The nanobody covers a patch of glutaredoxin where a loop bearing tryptophan and proline meets the neighboring helices, with basic side chains on one flank and acidic ones on the other. All structures and binding effects described here are computed, and none has been measured.

Target sequence: MSIQQRIQEQISSDRIVLYMKGNKTFPMCGFSAQVVNLFKQLDLDYKDYNILEDFELREGIKAFSDWPTIPQLYVAGEFIGGCDIIMDMHQSGELEDKLSSMS

Starting nanobody: EVQVVESGGGLVQPGGSLRLSCAASGFSSSVIVYGVGWYRQAPGNQHERVAIIYWNGLTYYPDSVKGRFTISRDNAKNTGYLQMNSLKSEDTAVYYCATVLVSYDDDRERYWGQGTQVTVSS

Predicted structure:
Amino acid sequence: MSIQQRIQEQISSDRIVLYMKGNKTFPMCGFSAQVVNLFKQLDLDYKDYNILEDFELREGIKAFSDWPTIPQLYVAGEFIGGCDIIMDMHQSGELEDKLSSMS
Amino acid sequence: EVQVVESGGGLVQPGGSLRLSCAASGFSSSVIVYGVGWYRQAPGNQHERVAIIYWNGLTYYPDSVKGRFTISRDNAKNTGYLQMNSLKSEDTAVYYCATVLVSYDDDRERYWGQGTQVTVSS
């Protein structure tokens, strides 16, 4: 199974998926921590994947989304963005609308 | 050494237009330009981001400039642009460009220019 197929299965298995450095209990970079902290404020349920444990996933997720940074958010199989995009969407209200949409 | 240089500021009448440029250099062509942002500060005010364009082409603007300012980038020249139309006296400020690069660890690093003065006055 290719890394691209594995990623597709992961983002299809949970509605909200975050690829990050560390995990939601122990984020290991400031950008991942910012997203985790926002999601705690929103009381959001999501599945996290720690790319520091998996080099193939780390490189594969960047190719999959054509997005060069970590973290990366997926909602209902759709790539949403990284830390900066997530924060901009939160400020605009777009994030909350996206997260509350029926799948 | 990464260098960011703004240009295009000046004096303009209300209702006028200016185009700011942000040239970035000092990094290899293999380095990804994550984004280009424009910020401004008027005397006595807090800094405000007025535009951002990301790697994927998404743009964001605050309501104060939406519809009047347009950000763009020319990846071949590592240059970002801010087209400012329908300028108002409230737009008077020093404008700073931030060029954002992807670092070694899949993180982004922000590099600032020195600023260019924009003055809107009748």
């Amino acid at each position: 199974m290719s890394i691209q197929q594995r990623i597709q299965e992961q983002i299809s298995s949970d509605r909200i998926v975050l690829y990050m450095k560390g995990n939601k209990t122990f984020p290991m970079c400031g950008f991942s921590a910012q997203v985790v902290n926002l999601f705690k404020q929103l009381d959001l349920d999501y599945k996290d994947y720690n790319i520091l444990e998996d080099f193939e996933l780390r490189e594969g997720i960047k190719a999959f989304s054509d997005w060069p940074t970590i973290p990366q958010l997926y909602v209902a199989g759709e790539f949403i963005g990284g830390c900066d995009i997530i924060m901009d969407m939160h400020q605009s209200g777009e994030l909350e609308d996206k997260l509350s949409s029926m799948s | 050494e990464v260098q960011v240089v703004e240009s295009g500021g000046g004096l303009v009448q209300p209702g006028g237009s200016l185009r700011l440029s942000c040239a970035a250099s000092g990094f290899s062509s293999s380095v990804i330009v994550y984004g280009v942002g424009w910020y401004r500060q008027a005397p006595g005010n807090q800094h405000e981001r007025v535009a951002i364009i990301y790697w994927n082409g998404l743009t964001y603007y605050p309501d104060s400039v939406k519809g009047r300012f347009t950000i763009s980038r020319d990846n071949a020249k590592n240059t970002g642009y801010l087209q400012m139309n329908s300028l108002k006296s409230e737009d008077t400020a020093v404008y700073y460009c931030a060029t954002v690069l992807v670092s070694y660890d899949d993180d982004r690093e922000r590099y600032w220019g020195q600023g260019t003065q924009v003055t809107v006055s009748s």

Numbering is sequential along each chain and follows no antibody scheme. Mutations are always in the binder, and each mutant is compared with the baseline, the best design so far.

I32R and R108D alter CDR1 Ile32, which rests on target Pro68, and CDR3 Arg108, which touches target Phe31 and forms a salt bridge with Asp84. Computed binding goes down sharply. No reliable pose emerges, possibly because the new aspartate repels target Asp84.

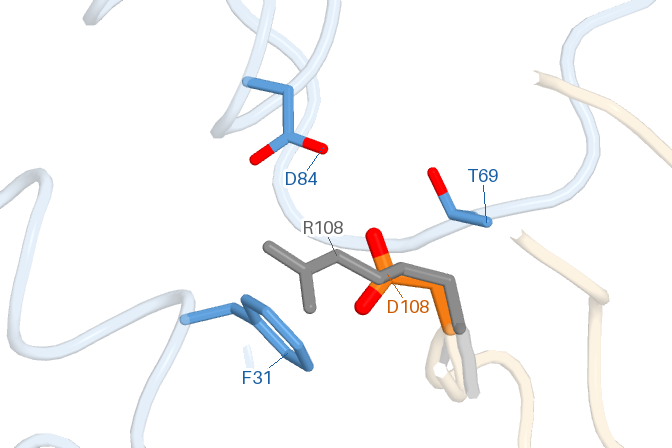
R108D beside target Phe31, Thr69 and Asp84, with the old side chain gray, the new one orange and target residues blue. In every panel, a dashed line is a polar contact in that particular model; the text follows the consensus of the predictions, so the two can differ.

N56Y and D105Y replace CDR2 Asn56, lying against target Trp67, and CDR3 Asp105, whose backbone hydrogen-bonds to target Lys21. The mutant is a much poorer predicted binder. Its placement is uncertain, but either ring may crowd the interface.

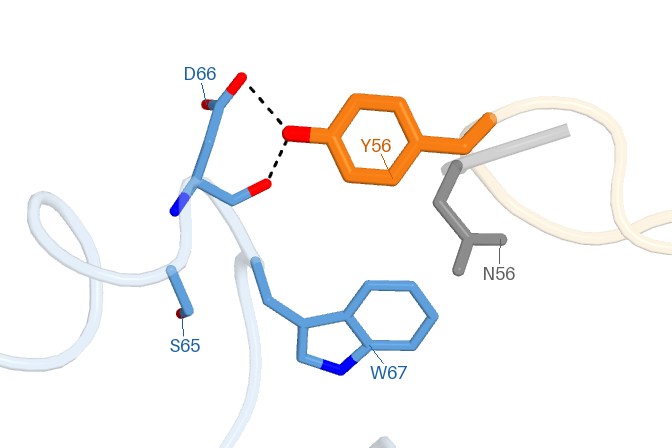
N56Y with target Ser65, Asp66 and Trp67.

V33I changes a CDR1 residue without steady target contact, while R108D again removes the bridge to target Asp84. Computed binding drops steeply, leaving no dependable pose. The recurring charge reversal is the likelier cause, although it is not tested alone.

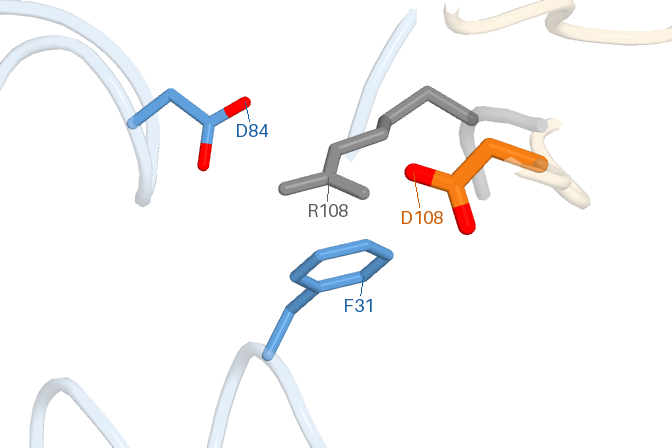
R108D with target Phe31 and Asp84.

In CDR2, N56F and L58F put rings where the binder touches target Trp67 and Ile85, respectively. A far poorer predicted binder results. The complex is unresolved, and these sites may lack room for added bulk.

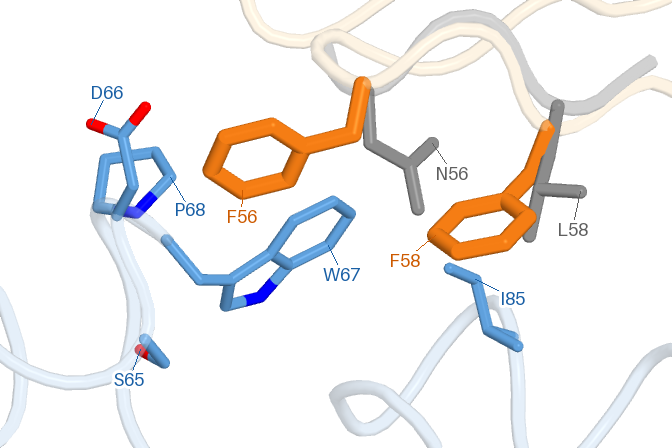
N56F and L58F with target Trp67, Pro68 and Ile85.

Y34N shortens CDR1 Tyr34, which contacts target Trp67 and Thr69 and hydrogen-bonds to Asp84, while D105K reverses a charge beside target Lys21. Computed binding goes down. Without a trustworthy pose, lost packing and repulsion between lysines remain conjectures.

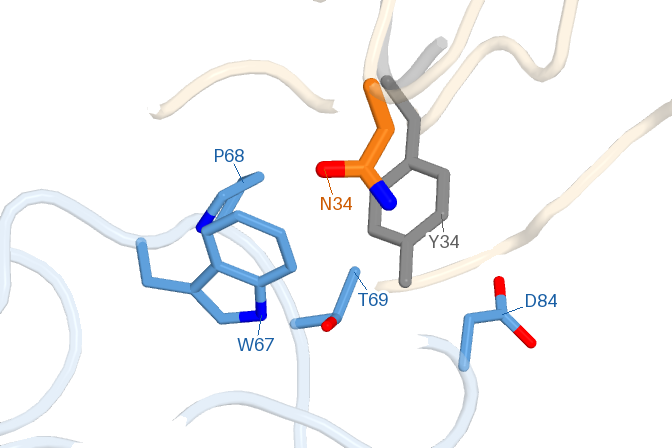
Y34N with target Trp67, Thr69 and Asp84.

Y54F and V102L affect CDR2 Tyr54, which lies against target Trp67, Asp84 and Ile85 and hydrogen-bonds to Asp88, and CDR3 Val102, which meets target Pro68 and Thr69. Predicted binding falls a long way. The geometry is unclear, but phenylalanine cannot supply that hydrogen bond, and leucine may fit badly.

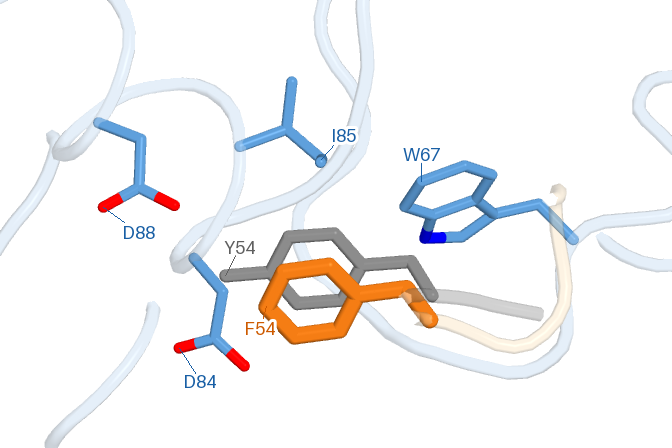
Y54F with target Trp67, Ile85 and Asp88.

Y60R replaces a CDR2 ring resting on target Asp88, and R108P removes the arginine paired with target Asp84. This is a much poorer predicted binder, with no settled pose. Losing both contacts together may be costly.

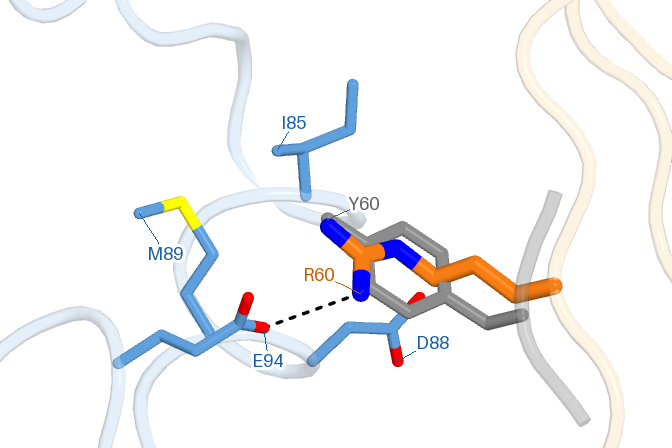
Y60R with target Ile85, Asp88 and Glu94.

I52N and D107H change CDR2 Ile52, which grazes target Asp88, and CDR3 Asp107, which pairs with target Lys21 and touches Phe31. Computed binding goes down markedly. No clear arrangement is found; the missing negative charge or the new polarity in CDR2 could be responsible.

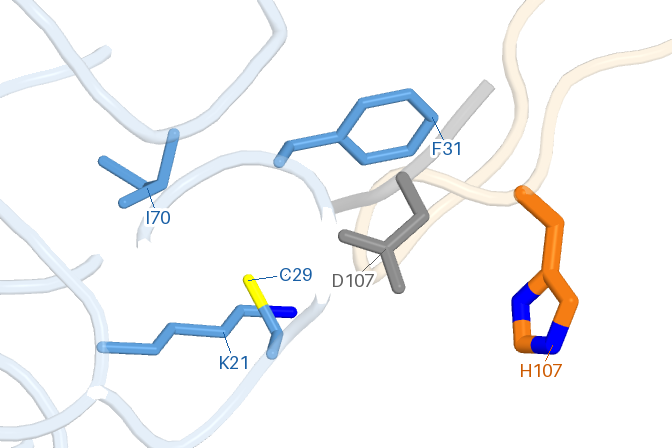
D107H with target Lys21, Phe31 and Ile70.

Y34N, at the tyrosine on target Trp67, now accompanies D106I. CDR3 Asp106 forms salt bridges with target Arg58 and Lys62 and a backbone hydrogen bond with Ile70. The mutant is a poorer predicted binder. In a shifted pose, Asn34 still reaches target Trp67 and Asp84, but Ile106 has no steady partner, suggesting that the acid helped hold the original orientation.

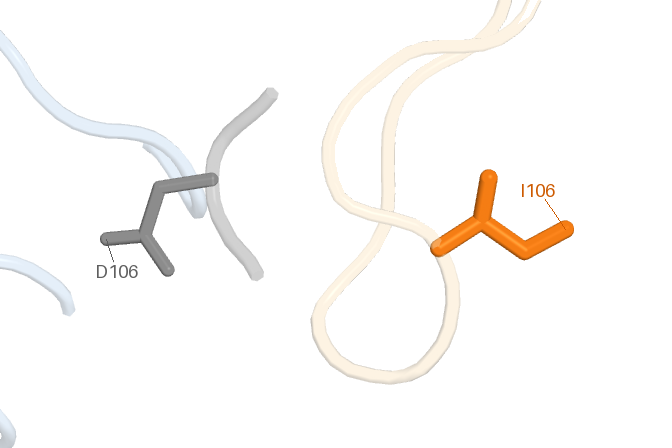
D106I, with the old binder laid onto the new pose and no target residue near enough to draw.

I52V trims a side chain that just reaches target Asp88, and N56H enlarges one against target Trp67. Computed binding declines. The pose is doubtful, though a ring at binder position 56 may again fit poorly.

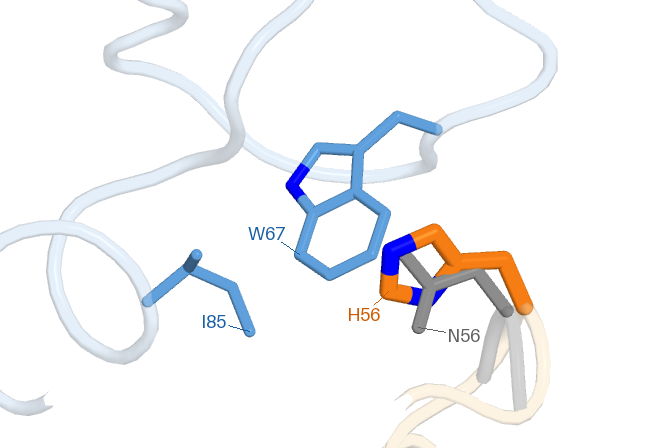
N56H with target Trp67 and Ile85.

D105Q and R108N neutralize the residues that meet target Lys21 through the backbone and target Asp84 through a salt bridge. The result is a far poorer predicted binder that cannot be placed reliably. Asparagine plausibly lacks the reach and charge to replace arginine.

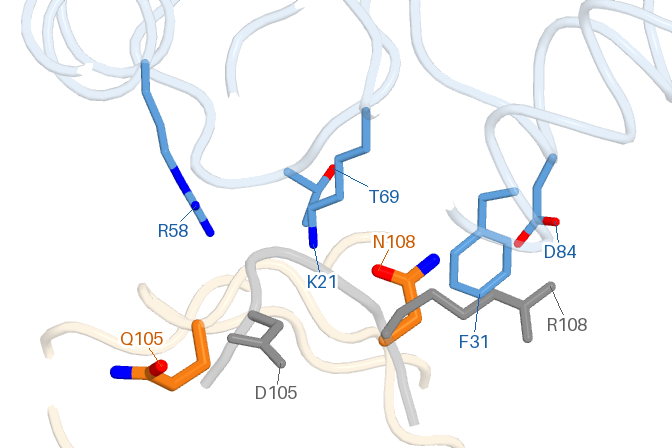
R108N and D105Q with target Lys21, Phe31 and Asp84.

Y54W and D106W replace the hydrogen-bond donor to target Asp88 and the acid between target Arg58 and Lys62. Computed binding is about level, and the baseline stays. The pose shifts: Trp54 still bonds to target Asp88, Trp106 finds no steady contact, and binder Trp55 gains target Phe79 and Ile85. New packing may offset the lost salt bridges.

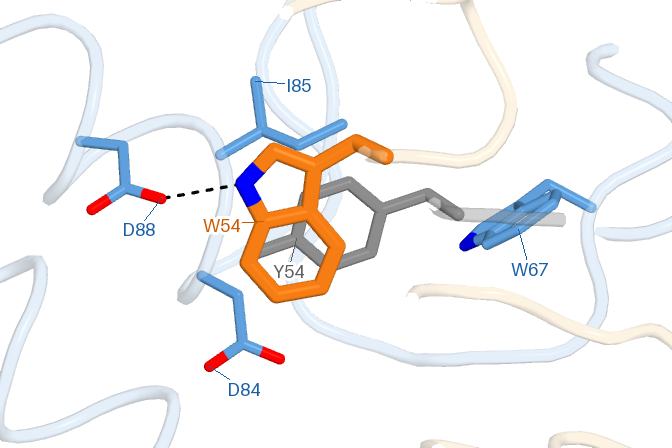
Y54W with target Asp84, Ile85 and Asp88.

W55P removes a CDR2 indole that touches target Trp67 and Pro68 and bonds to the Asp66 backbone, while R108P removes the bridge to target Asp84. Predicted binding is essentially unchanged, and neither mutation is kept. Pro55 meets target Trp67, Pro108 meets target Phe31 and Thr69, and binder Tyr60 gains a hydrogen bond to target Glu94. These contacts may compensate, so the arginine appears replaceable in some settings.

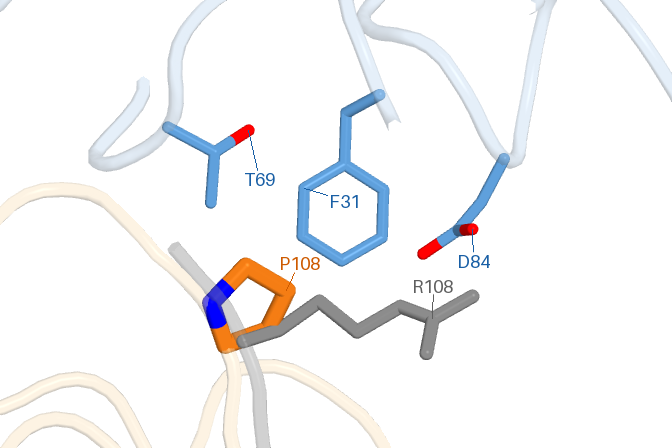
R108P with target Phe31, Thr69 and Asp84.

Y54L and N56W change two neighbors of target Trp67, the first also bonded to target Asp88. Computed binding goes down heavily, with no convincing pose. Both a missing donor and excess bulk would fit the earlier mutants.

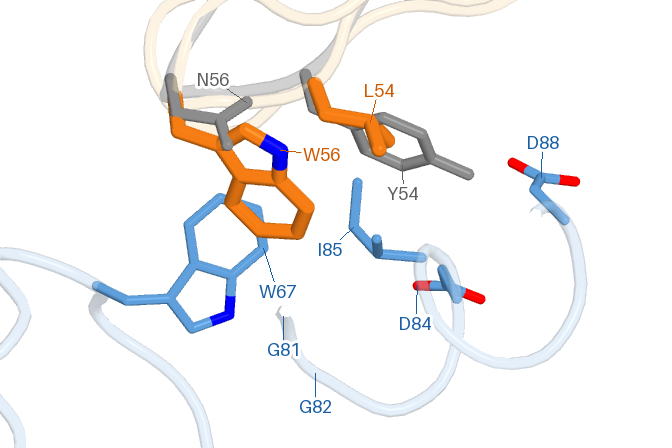
N56W and Y54L, laid onto the earlier design's pose, with target Trp67, Ile85 and Asp88.

Y34L replaces the tyrosine touching target Trp67, Thr69 and Asp84, and D107E lengthens the acid at target Lys21 and Phe31. Computed binding goes up, and this mutant becomes the baseline. Leu34 sits on target Trp67 and Pro68, while Glu107 keeps only the salt bridge. Leucine may suit these nonpolar rings better than asparagine does, though the two mutations cannot be credited separately.

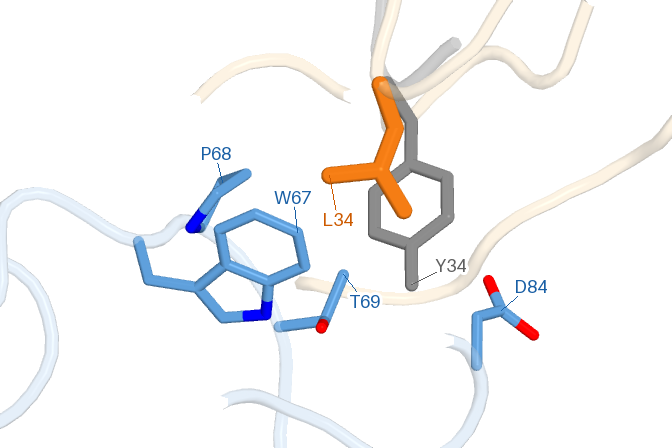
Y34L with target Trp67, Pro68, Thr69 and Asp84.

D106E extends an acid now paired with target Lys21, Arg58 and Lys62, and E107M removes another partner of that Lys21. The mutant is a better predicted binder, and both mutations carry forward. Glu106 keeps the salt bridges, Met107 has no steady contact, and binder Tyr104 gains packing and a backbone hydrogen bond with target Lys62. The longer acid may let CDR3 settle more comfortably.

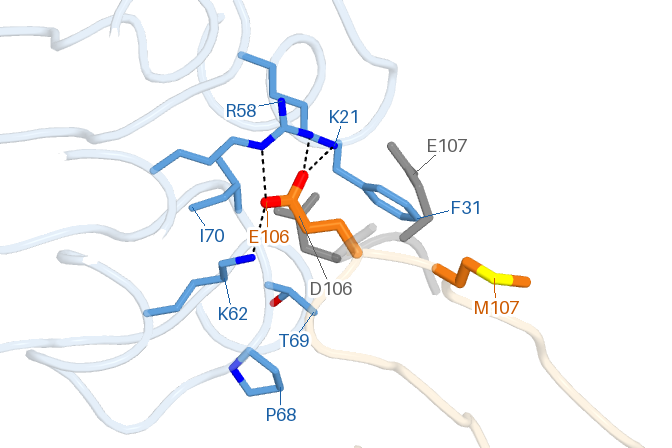
D106E and E107M with target Lys21, Arg58 and Lys62.

E106D shortens the acid in that basic cluster, and R108I replaces the arginine at target Phe31 and Asp84. Computed binding goes down sharply, so the baseline stands. Asp106 retains the salt bridges and Ile108 touches target Phe31 and Thr69, but the Asp84 bridge disappears, as do hydrogen bonds to target Lys62 and Glu94. These combined losses probably outweigh the contacts gained.

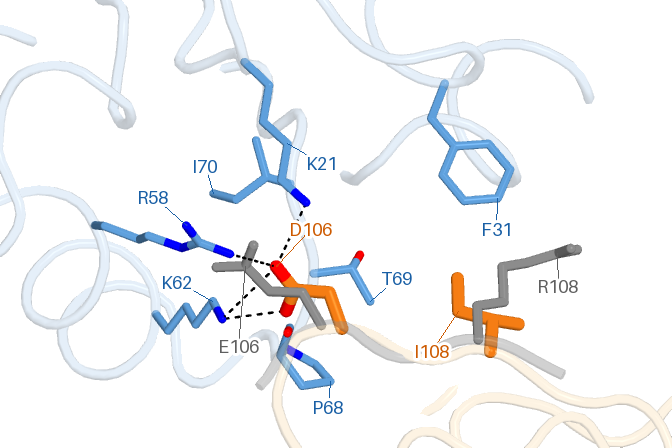
E106D and R108I with target Phe31, Arg58, Lys62 and Thr69.

V100D and M107E place acids at CDR3 positions lacking steady target contact. A better predicted binder results, and both are kept. Asp100 lies near the like-charged target Asp84 and Glu107 has no stable partner, so their own contacts do not explain the gain. An indirect effect is possible, since binder Leu34 gains target Pro68 and Thr69, and binder Tyr54 regains target Trp67.

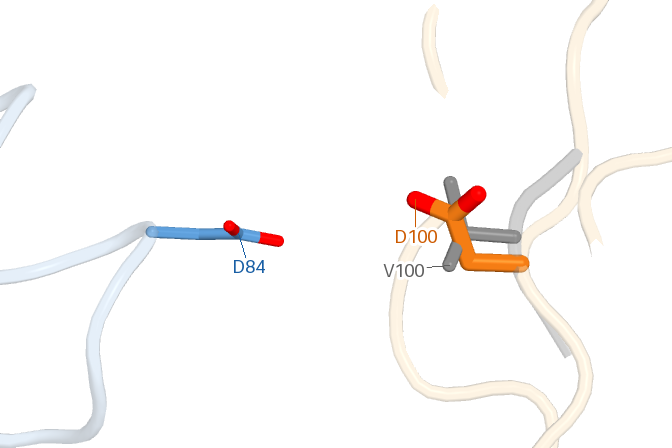
V100D with target Asp84.

This mutant is the best overall and a far better predicted binder than the start, from which it differs by Y34L, V100D, D106E and D107E.

Final nanobody: EVQVVESGGGLVQPGGSLRLSCAASGFSSSVIVLGVGWYRQAPGNQHERVAIIYWNGLTYYPDSVKGRFTISRDNAKNTGYLQMNSLKSEDTAVYYCATDLVSYDEERERYWGQGTQVTVSS

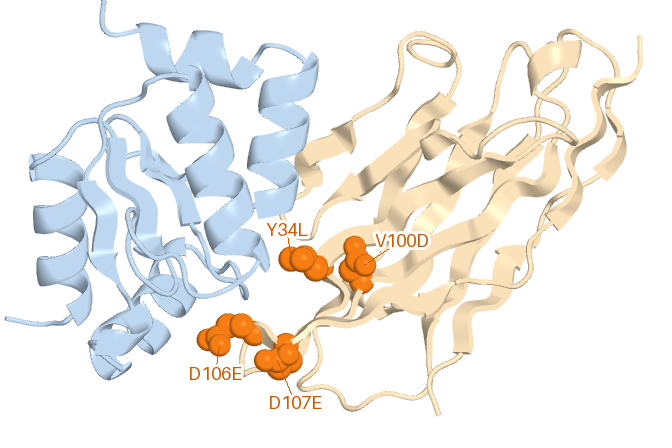
The whole final complex, with the target pale blue, the binder pale orange and side chains that differ from the start as orange spheres.

The predictions favor nonpolar cover over target Trp67, Pro68 and Thr69, supplied by binder Ile32, Leu34, Trp55 and Val102, with complementary charges on either side. Toward target Lys21, Arg58 and Lys62, they favor an acid at binder position 106, with glutamate in the best designs. On the acidic flank, they favor binder Arg108 facing target Asp84, while framework Arg49, Tyr60 and an aromatic hydrogen-bond donor at binder position 54 surround target Asp88.

The binder changes to avoid are aromatic rings at 56, asparagine at 34, loss of the donor at 54 and aspartate at 108; asparagine and isoleucine at 108 also accompany large computed losses. Because every mutant carries a pair of mutations, these preferences for single positions remain inferences.